Substitutions in a nanobody against an archaeal peptidase

The target was a peptidase from an Archaeoglobi archaeon: MLTLEIFYESFSEEILNSLKSSLEATYPLRVVFSENLIPPENARDAERNQYDAGILLRILERKRTKDFALWVVDSDIFITGMNFVFGVANYREAILSLYRLPSLEMISKEAIHEVGHLFGLDHCQNSCVMRFSNTFAEAMMKPKELCPECRKLLEELLKEI

The starting binder was a 122-residue nanobody (VHH): QVQLQESGGGLVQAGGSLRLSCAVSGSSFIIYFMDWYRQAPGKQRELVASLYNNGIFEYADSVKGRFTITRDNAKNTVYLQMNSLKPEDTAVYYCHAEAFKPSSGGLVYSYWGQGTQVTVSS

Co-folded model of the target and the binder:
Amino acid sequence: MLTLEIFYESFSEEILNSLKSSLEATYPLRVVFSENLIPPENARDAERNQYDAGILLRILERKRTKDFALWVVDSDIFITGMNFVFGVANYREAILSLYRLPSLEMISKEAIHEVGHLFGLDHCQNSCVMRFSNTFAEAMMKPKELCPECRKLLEELLKEI
Amino acid sequence: QVQLQESGGGLVQAGGSLRLSCAVSGSSFIIYFMDWYRQAPGKQRELVASLYNNGIFEYADSVKGRFTITRDNAKNTVYLQMNSLKPEDTAVYYCHAEAFKPSSGGLVYSYWGQGTQVTVSS
Repeated sequence: MLTLEIFYESFSEEILNSLKSSLEATYPLRVVFSENLIPPENARDAERNQYDAGILLRILERKRTKDFALWVVDSDIFITGMNFVFGVANYREAILSLYRLPSLEMISKEAIHEVGHLFGLDHCQNSCVMRFSNTFAEAMMKPKELCPECRKLLEELLKEI
Repeated sequence: QVQLQESGGGLVQAGGSLRLSCAVSGSSFIIYFMDWYRQAPGKQRELVASLYNNGIFEYADSVKGRFTITRDNAKNTVYLQMNSLKPEDTAVYYCHAEAFKPSSGGLVYSYWGQGTQVTVSS
């Protein structure tokens, strides 16, 4: 069983338990809560009042001790070339920002999206949680579930993990 | 697709210097980090030096003051200047990049070179 560590900027039992339940229901994954981790000043862009999520990914990479890690931050984030992002992912690490996500439903949706990238899923053109969302409205409109195509692809990708 | 090609490895006596190059090509990505890793036989690959897109540098403690990472944007090349080399620096050195694809909407990719051997004789 693959294990995902959650690191968090602020402890919220409600949010963290919702994430654990949603991710474990969607993926063959055990979720554990690791530790409090504050985004450092050297990752902050003062003019934007945002944290550079690429730098946060690097920090998380060095902290990860299990198969995957998700860092849940309260702060707003960006990546070079975009005004903001809800989250980012690389091969084994993902950042999820709560800053622009006002509900547990939206938080869970975006977490499922980012963790899908960790399993190797790309963005999907169907009605699917893996659909790319550039705005809050787009993120709100997509479903919380993997479409049948992405679910089938996930099964194939799991053979390689 | 990002392709990374290392060069500049070789045999050098302890106390000597060597300059590794990593040529970056094929970019449709935003290169976020450029790193040098090394791996000695039977050891895990370890980070040696990092250059962030925002100009931050990082070095492993074992190489601080001896190694310098630099970037030449005109040549799209990253360098590792290695001075005061020790037998312990013997390893295959790998160039590594983390890159963001603008169309991915938050997906960062990892790319590796094939490696270049550095051997430091006592």

In the starting model, CDR1 and CDR2 lay against a target helix bearing G54, I55, R58 and R62. CDR1 and CDR3 met the target loop containing I79, T80 and M82, while CDR3 also paired with a target strand at A89 and reached target H117 and H123. All structures and outcomes here were computed, and nothing was measured. Numbering runs sequentially along each chain, not by an antibody scheme, and residues are the binder's unless marked as the target's.

1. E58D shortened a CDR2 glutamate that formed a salt bridge with target R62. In terms of predicted binding, it was a step backward from the incumbent (the best design so far), here the starting sequence. The mutant could not be placed reliably. Aspartate keeps the charge, so lost reach was the likely problem.

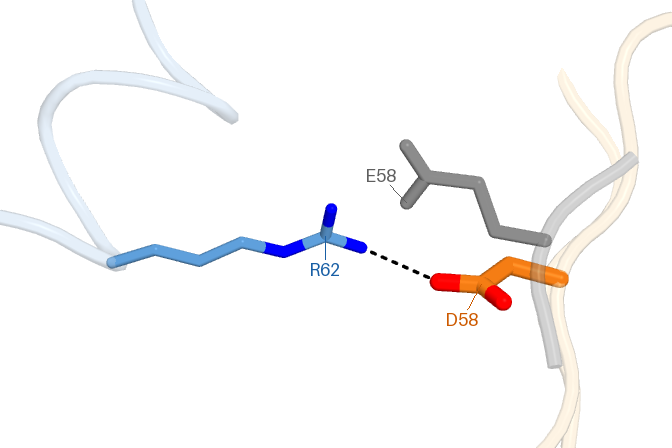
E58D beside target R62, with the old side chain gray, the new one orange and target residues blue. Dashes in these pictures mark polar contacts in a single prediction; the text follows the consensus of the predictions, so the two can differ.

2. E98L replaced a CDR3 glutamate that paired with target R58 but sat near the like-charged target E61. The model suggested that this left affinity lower than before, and it settled on no clear pose. The salt bridge was probably worth more than any relief from repulsion.

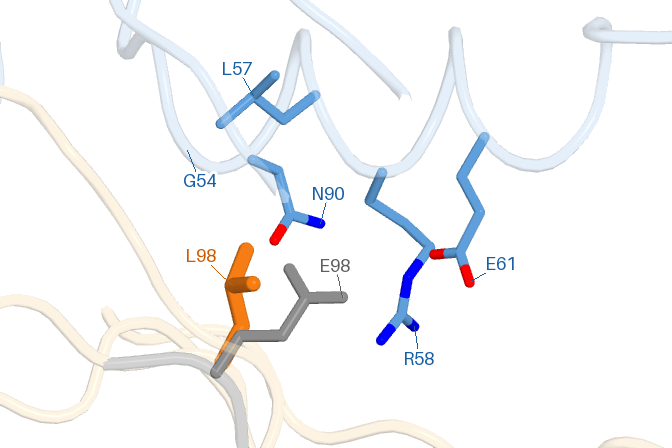
E98L with target L57, R58 and E61.

3. Y32R/S50P/N54D altered CDR1 and CDR2 together. Y32 had hydrogen-bonded to target D52 and T80 and rested against target G54 and I79; S50 had bonded to target R58; N54 had grazed target N42 and I55. The trio seemed to hurt modelled binding. With no dependable structure, the loss could not be assigned to any one substitution.

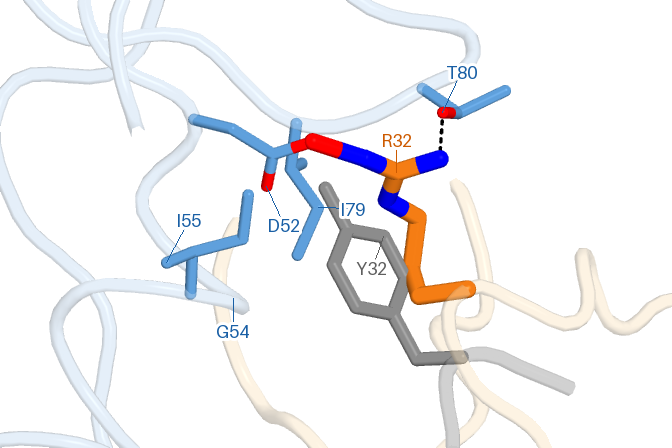
Y32R with target D52, G54, I79 and T80.

4. F100W enlarged a CDR3 ring lying against target I79 and M82. This mutant was predicted to be about as good a binder as the incumbent and was not kept. Tryptophan retained both contacts and hydrogen-bonded to the backbone of target T80, so the site apparently had room for either aromatic.

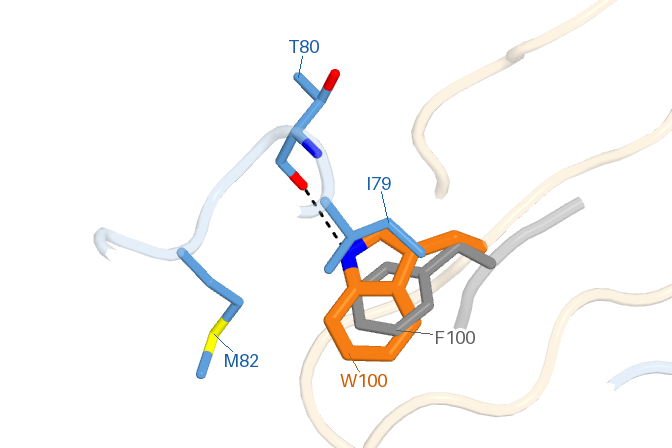
F100W with target I79, T80 and M82.

5. F33D put an acid in place of the CDR1 ring covering target G54, I55 and R58. Afterward, the nanobody was expected to bind more weakly, and its position was uncertain. Even with an arginine nearby, a carboxylate was presumably a poor replacement for a broad nonpolar surface.

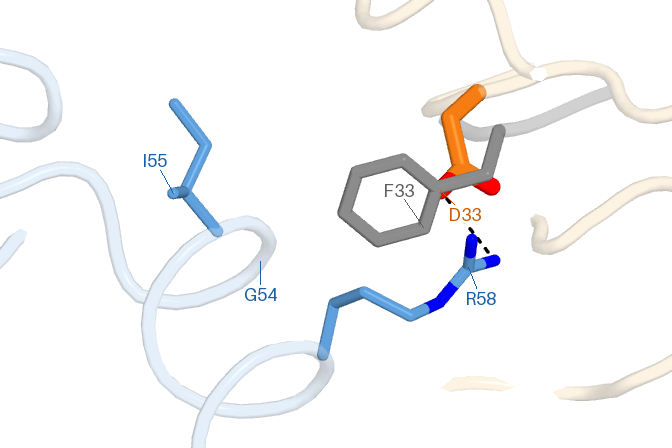
F33D with target G54, I55 and R58.

6. G105D added a charge where a CDR3 glycine had only brushed target H123 and F132. For predicted binding, it was neither a gain nor a loss, so the incumbent stayed. The aspartate hydrogen-bonded to target H113 and formed a salt bridge with target K142. Its closeness to target E110, and the loss of the S104 backbone bond to target H123, may have offset those gains.

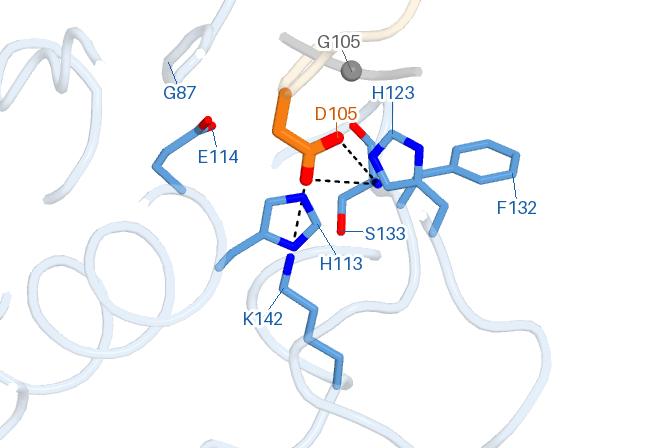
G105D with target H113, H123, F132 and K142, the old binder overlaid on the new pose.

7. G105P made the same lightly engaged position rigid. The model put affinity about where it had been, and the mutant was set aside. Proline nestled against target I79, M82 and F132, but F33 lost some packing and E98 lost its salt bridge to target R58, perhaps an even trade.

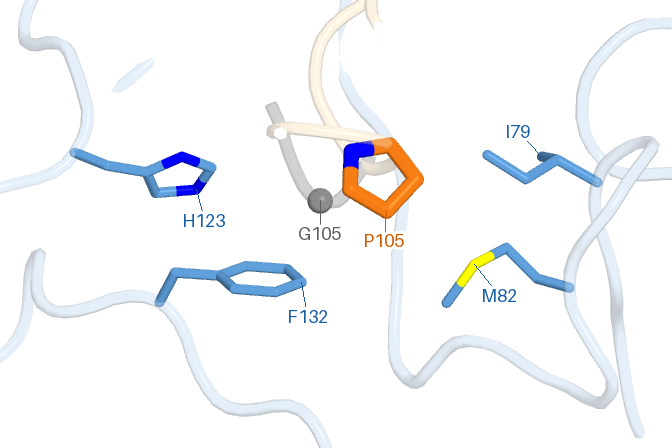
G105P with target I79, M82 and F132.

8. F33Y added a hydroxyl to the ring over target G54, I55 and R58. In the prediction, this seemed to hurt binding, and no trustworthy pose emerged. Taken with F33D, it suggested that this position tolerated polar groups poorly.

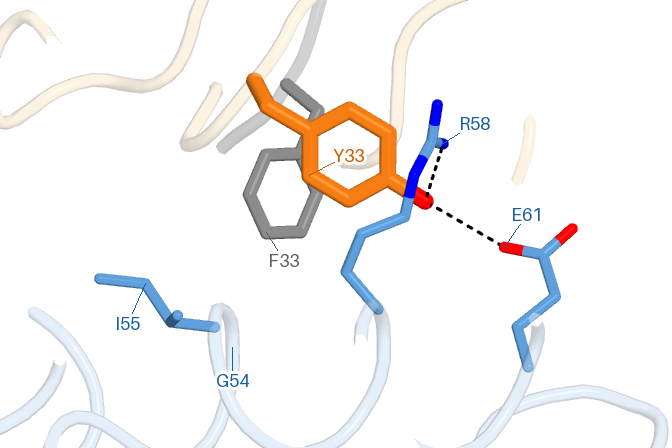
F33Y with target G54, I55, R58 and E61.

9. G105S gave the glycine near target H123 and F132 a small polar side chain. The mutant was computed to bind about as well as the incumbent, which remained in place. Serine touched target F132 and its backbone bonded to target H123, while L107 lost contact with target A89. None of these single substitutions at 105 had turned new contacts into a net benefit.

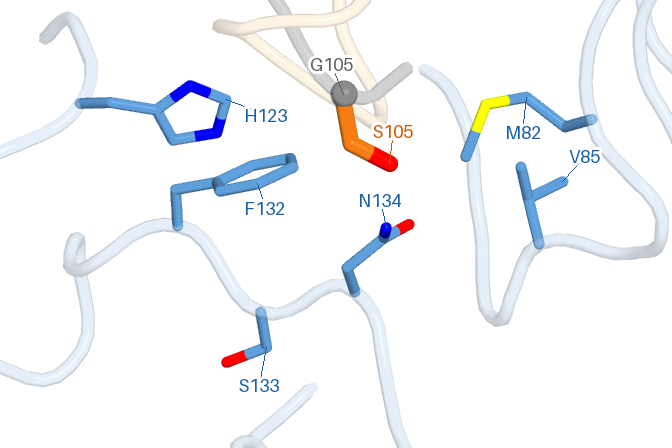
G105S with target M82, H123 and F132.

10. I30Q replaced a CDR1 isoleucine resting on target T80. Following the change, predicted binding was weaker, with no well-defined complex. Glutamine may have packed less well or changed the shape of CDR1, but the contacts did not settle this.

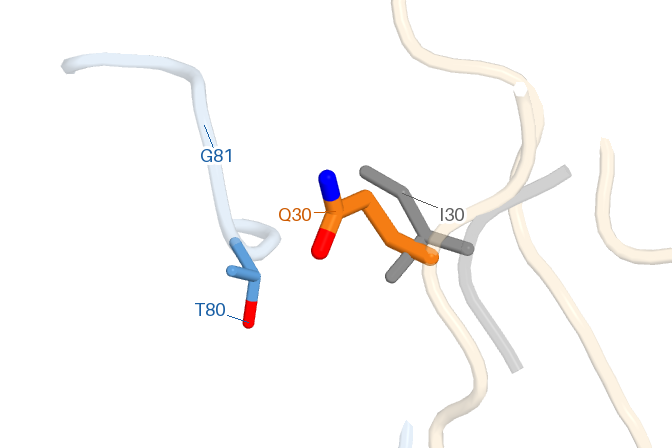
I30Q with target T80 and G81.

11. G105P/G106D/L107R rewrote a stretch of CDR3. G105 had skimmed target H123 and F132, G106 had made a backbone-to-backbone hydrogen bond with target A89, and L107 had leaned on target A89 and H117. In terms of predicted binding, this was an improvement, and it became the incumbent. P105 met target M82 and F132, and R107 stayed against target H117. D106 kept the backbone bond and added hydrogen bonds to target H113, H117 and H123, despite lying near target E114. A carboxylate suits clustered histidines, and G105P alone had been neutral, so D106 was a plausible contributor, though no mutant isolated it. Those histidines resemble a zinc-binding motif, and a bound metal could change this chemistry.

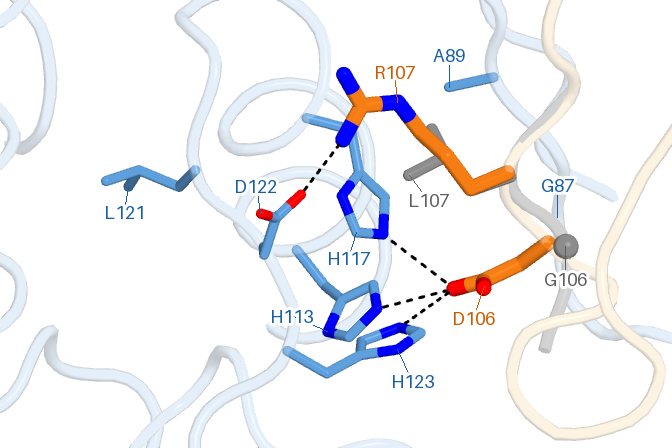
G106D and L107R with target A89, H113, H117 and H123.

12. Y32R/S104T/D106N changed the tyrosine bonded to target D52, the serine bonded to target H123 and the aspartate among the target histidines. The model suggested far lower affinity and offered no reliable pose. Losing the charge at 106 may have mattered, but Y32R had also appeared in mutant 3, so the cause remained unresolved.

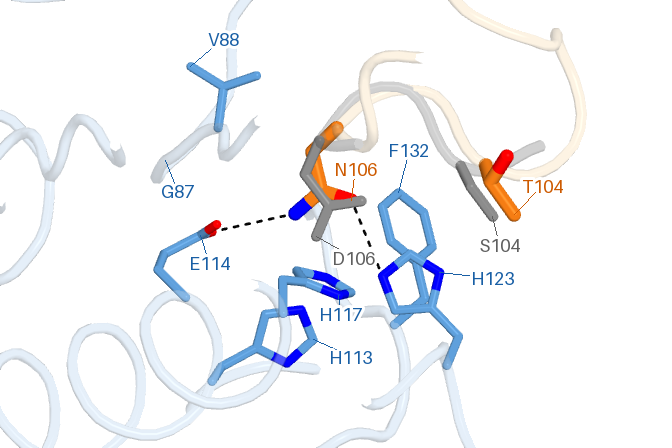
D106N and S104T with target H113, E114, H117 and H123.

13. Y32F/Y52F/S103D removed the hydroxyls from Y32, bonded to target D52, and Y52, lying on target I55, and charged a serine at the edge of target F132. The combination seemed neutral for modelled binding and was not carried forward. F32 retained only its contact with target G54, F52 touched target I55 and R58, and D103 remained peripheral. Neither hydroxyl appeared essential, although opposing effects could have cancelled.

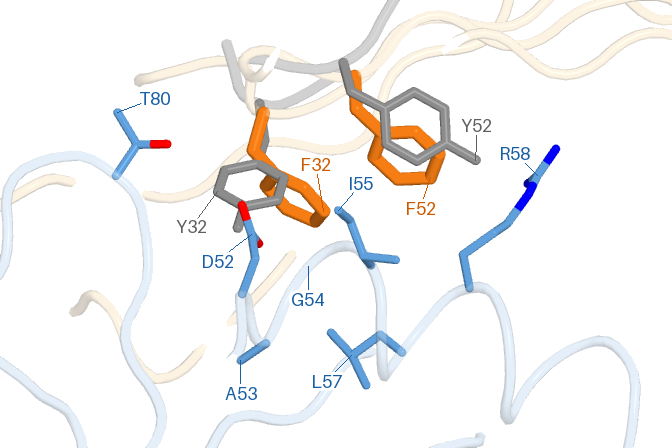
Y32F and Y52F with target D52, G54, I55 and R58.

14. Y32W/F33W/S110G enlarged two rings and trimmed a serine. Y32 had contacted target D52, G54, I79 and T80; F33 had covered target G54, I55 and R58; S110 had scarcely reached target Y91. This mutant was predicted to be a worse binder than the incumbent. W32 reached target A53, L57 and V88, and the G110 backbone bonded to target Y91, but W33 lacked the contact with target I55 and V108 lost target L57. The extra bulk may have disturbed neighboring packing.

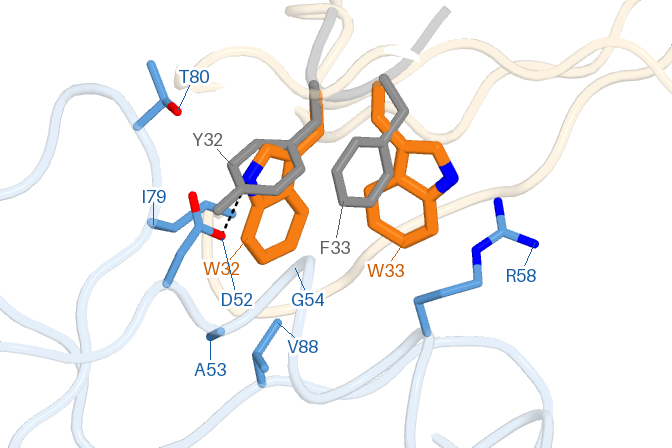
Y32W and F33W with target D52, G54, R58 and I79.

15. Y52T exchanged the CDR2 ring on target I55 for a small branched side chain. Following this substitution, the nanobody was predicted to bind far more strongly, and the mutant became the incumbent. T52 made no consistent target contact, but F57 now lay against target I55, while N53 lost a hydrogen bond to target T80. Removing the ring, which Y52F had retained, possibly let CDR2 settle better, though the contacts alone did not explain so large a gain.

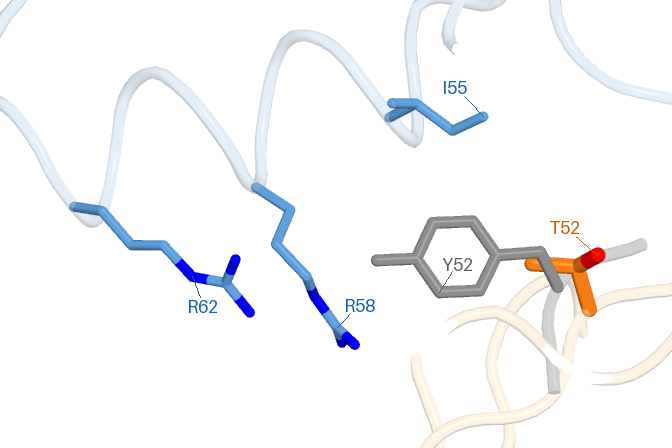
Y52T with target I55, R58 and R62.

16. S104F put a ring where a CDR3 serine had hydrogen-bonded to target H123. For predicted binding, it improved on the incumbent and was kept. F104 lay against target H123 and F132, and F100 regained a contact with target M82 that it had lost in mutant 11. Covering those target rings probably outweighed the lost hydrogen bond.

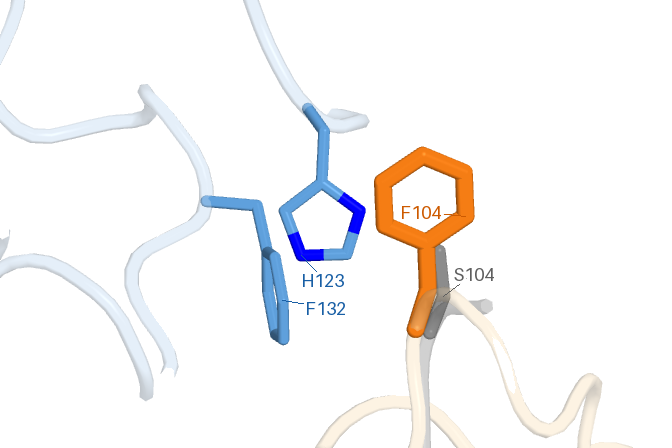
S104F with target H123 and F132.

The best design carried Y52T/S104F/P105 (from G105P) together with G106D/L107R, had a confidently modelled interface, and was predicted to bind far better than the start: QVQLQESGGGLVQAGGSLRLSCAVSGSSFIIYFMDWYRQAPGKQRELVASLTNNGIFEYADSVKGRFTITRDNAKNTVYLQMNSLKPEDTAVYYCHAEAFKPSFPDRVYSYWGQGTQVTVSS

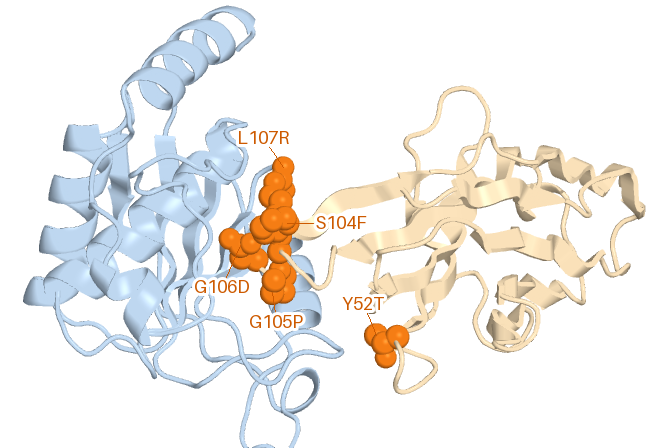
The final complex, with the target pale blue, the binder pale orange and side chains that differ from the start as orange spheres.

Along the target helix, the predictions favored glutamates at binder positions 58 and 98, facing target R62 and R58 respectively. D35 and S50 also engaged target R58, though neither was varied alone. Phenylalanine was preferred at 33, isoleucine at 30, and a small threonine at 52, with F57 covering target I55. Tyrosine or phenylalanine appeared acceptable at 32.

In CDR3, they favored an aromatic at 100 against target I79 and M82, phenylalanine at 104 against target H123 and F132, and P105, D106 and R107 as a set. That set placed an acid among the target histidines and preserved the backbone pairing of 106 and 108 with target A89.

The predictions argued against shortening the acid at 58, removing the one at 98, adding polarity at 30 or 33, and the combinations that put arginine at 32 or tryptophan at both 32 and 33.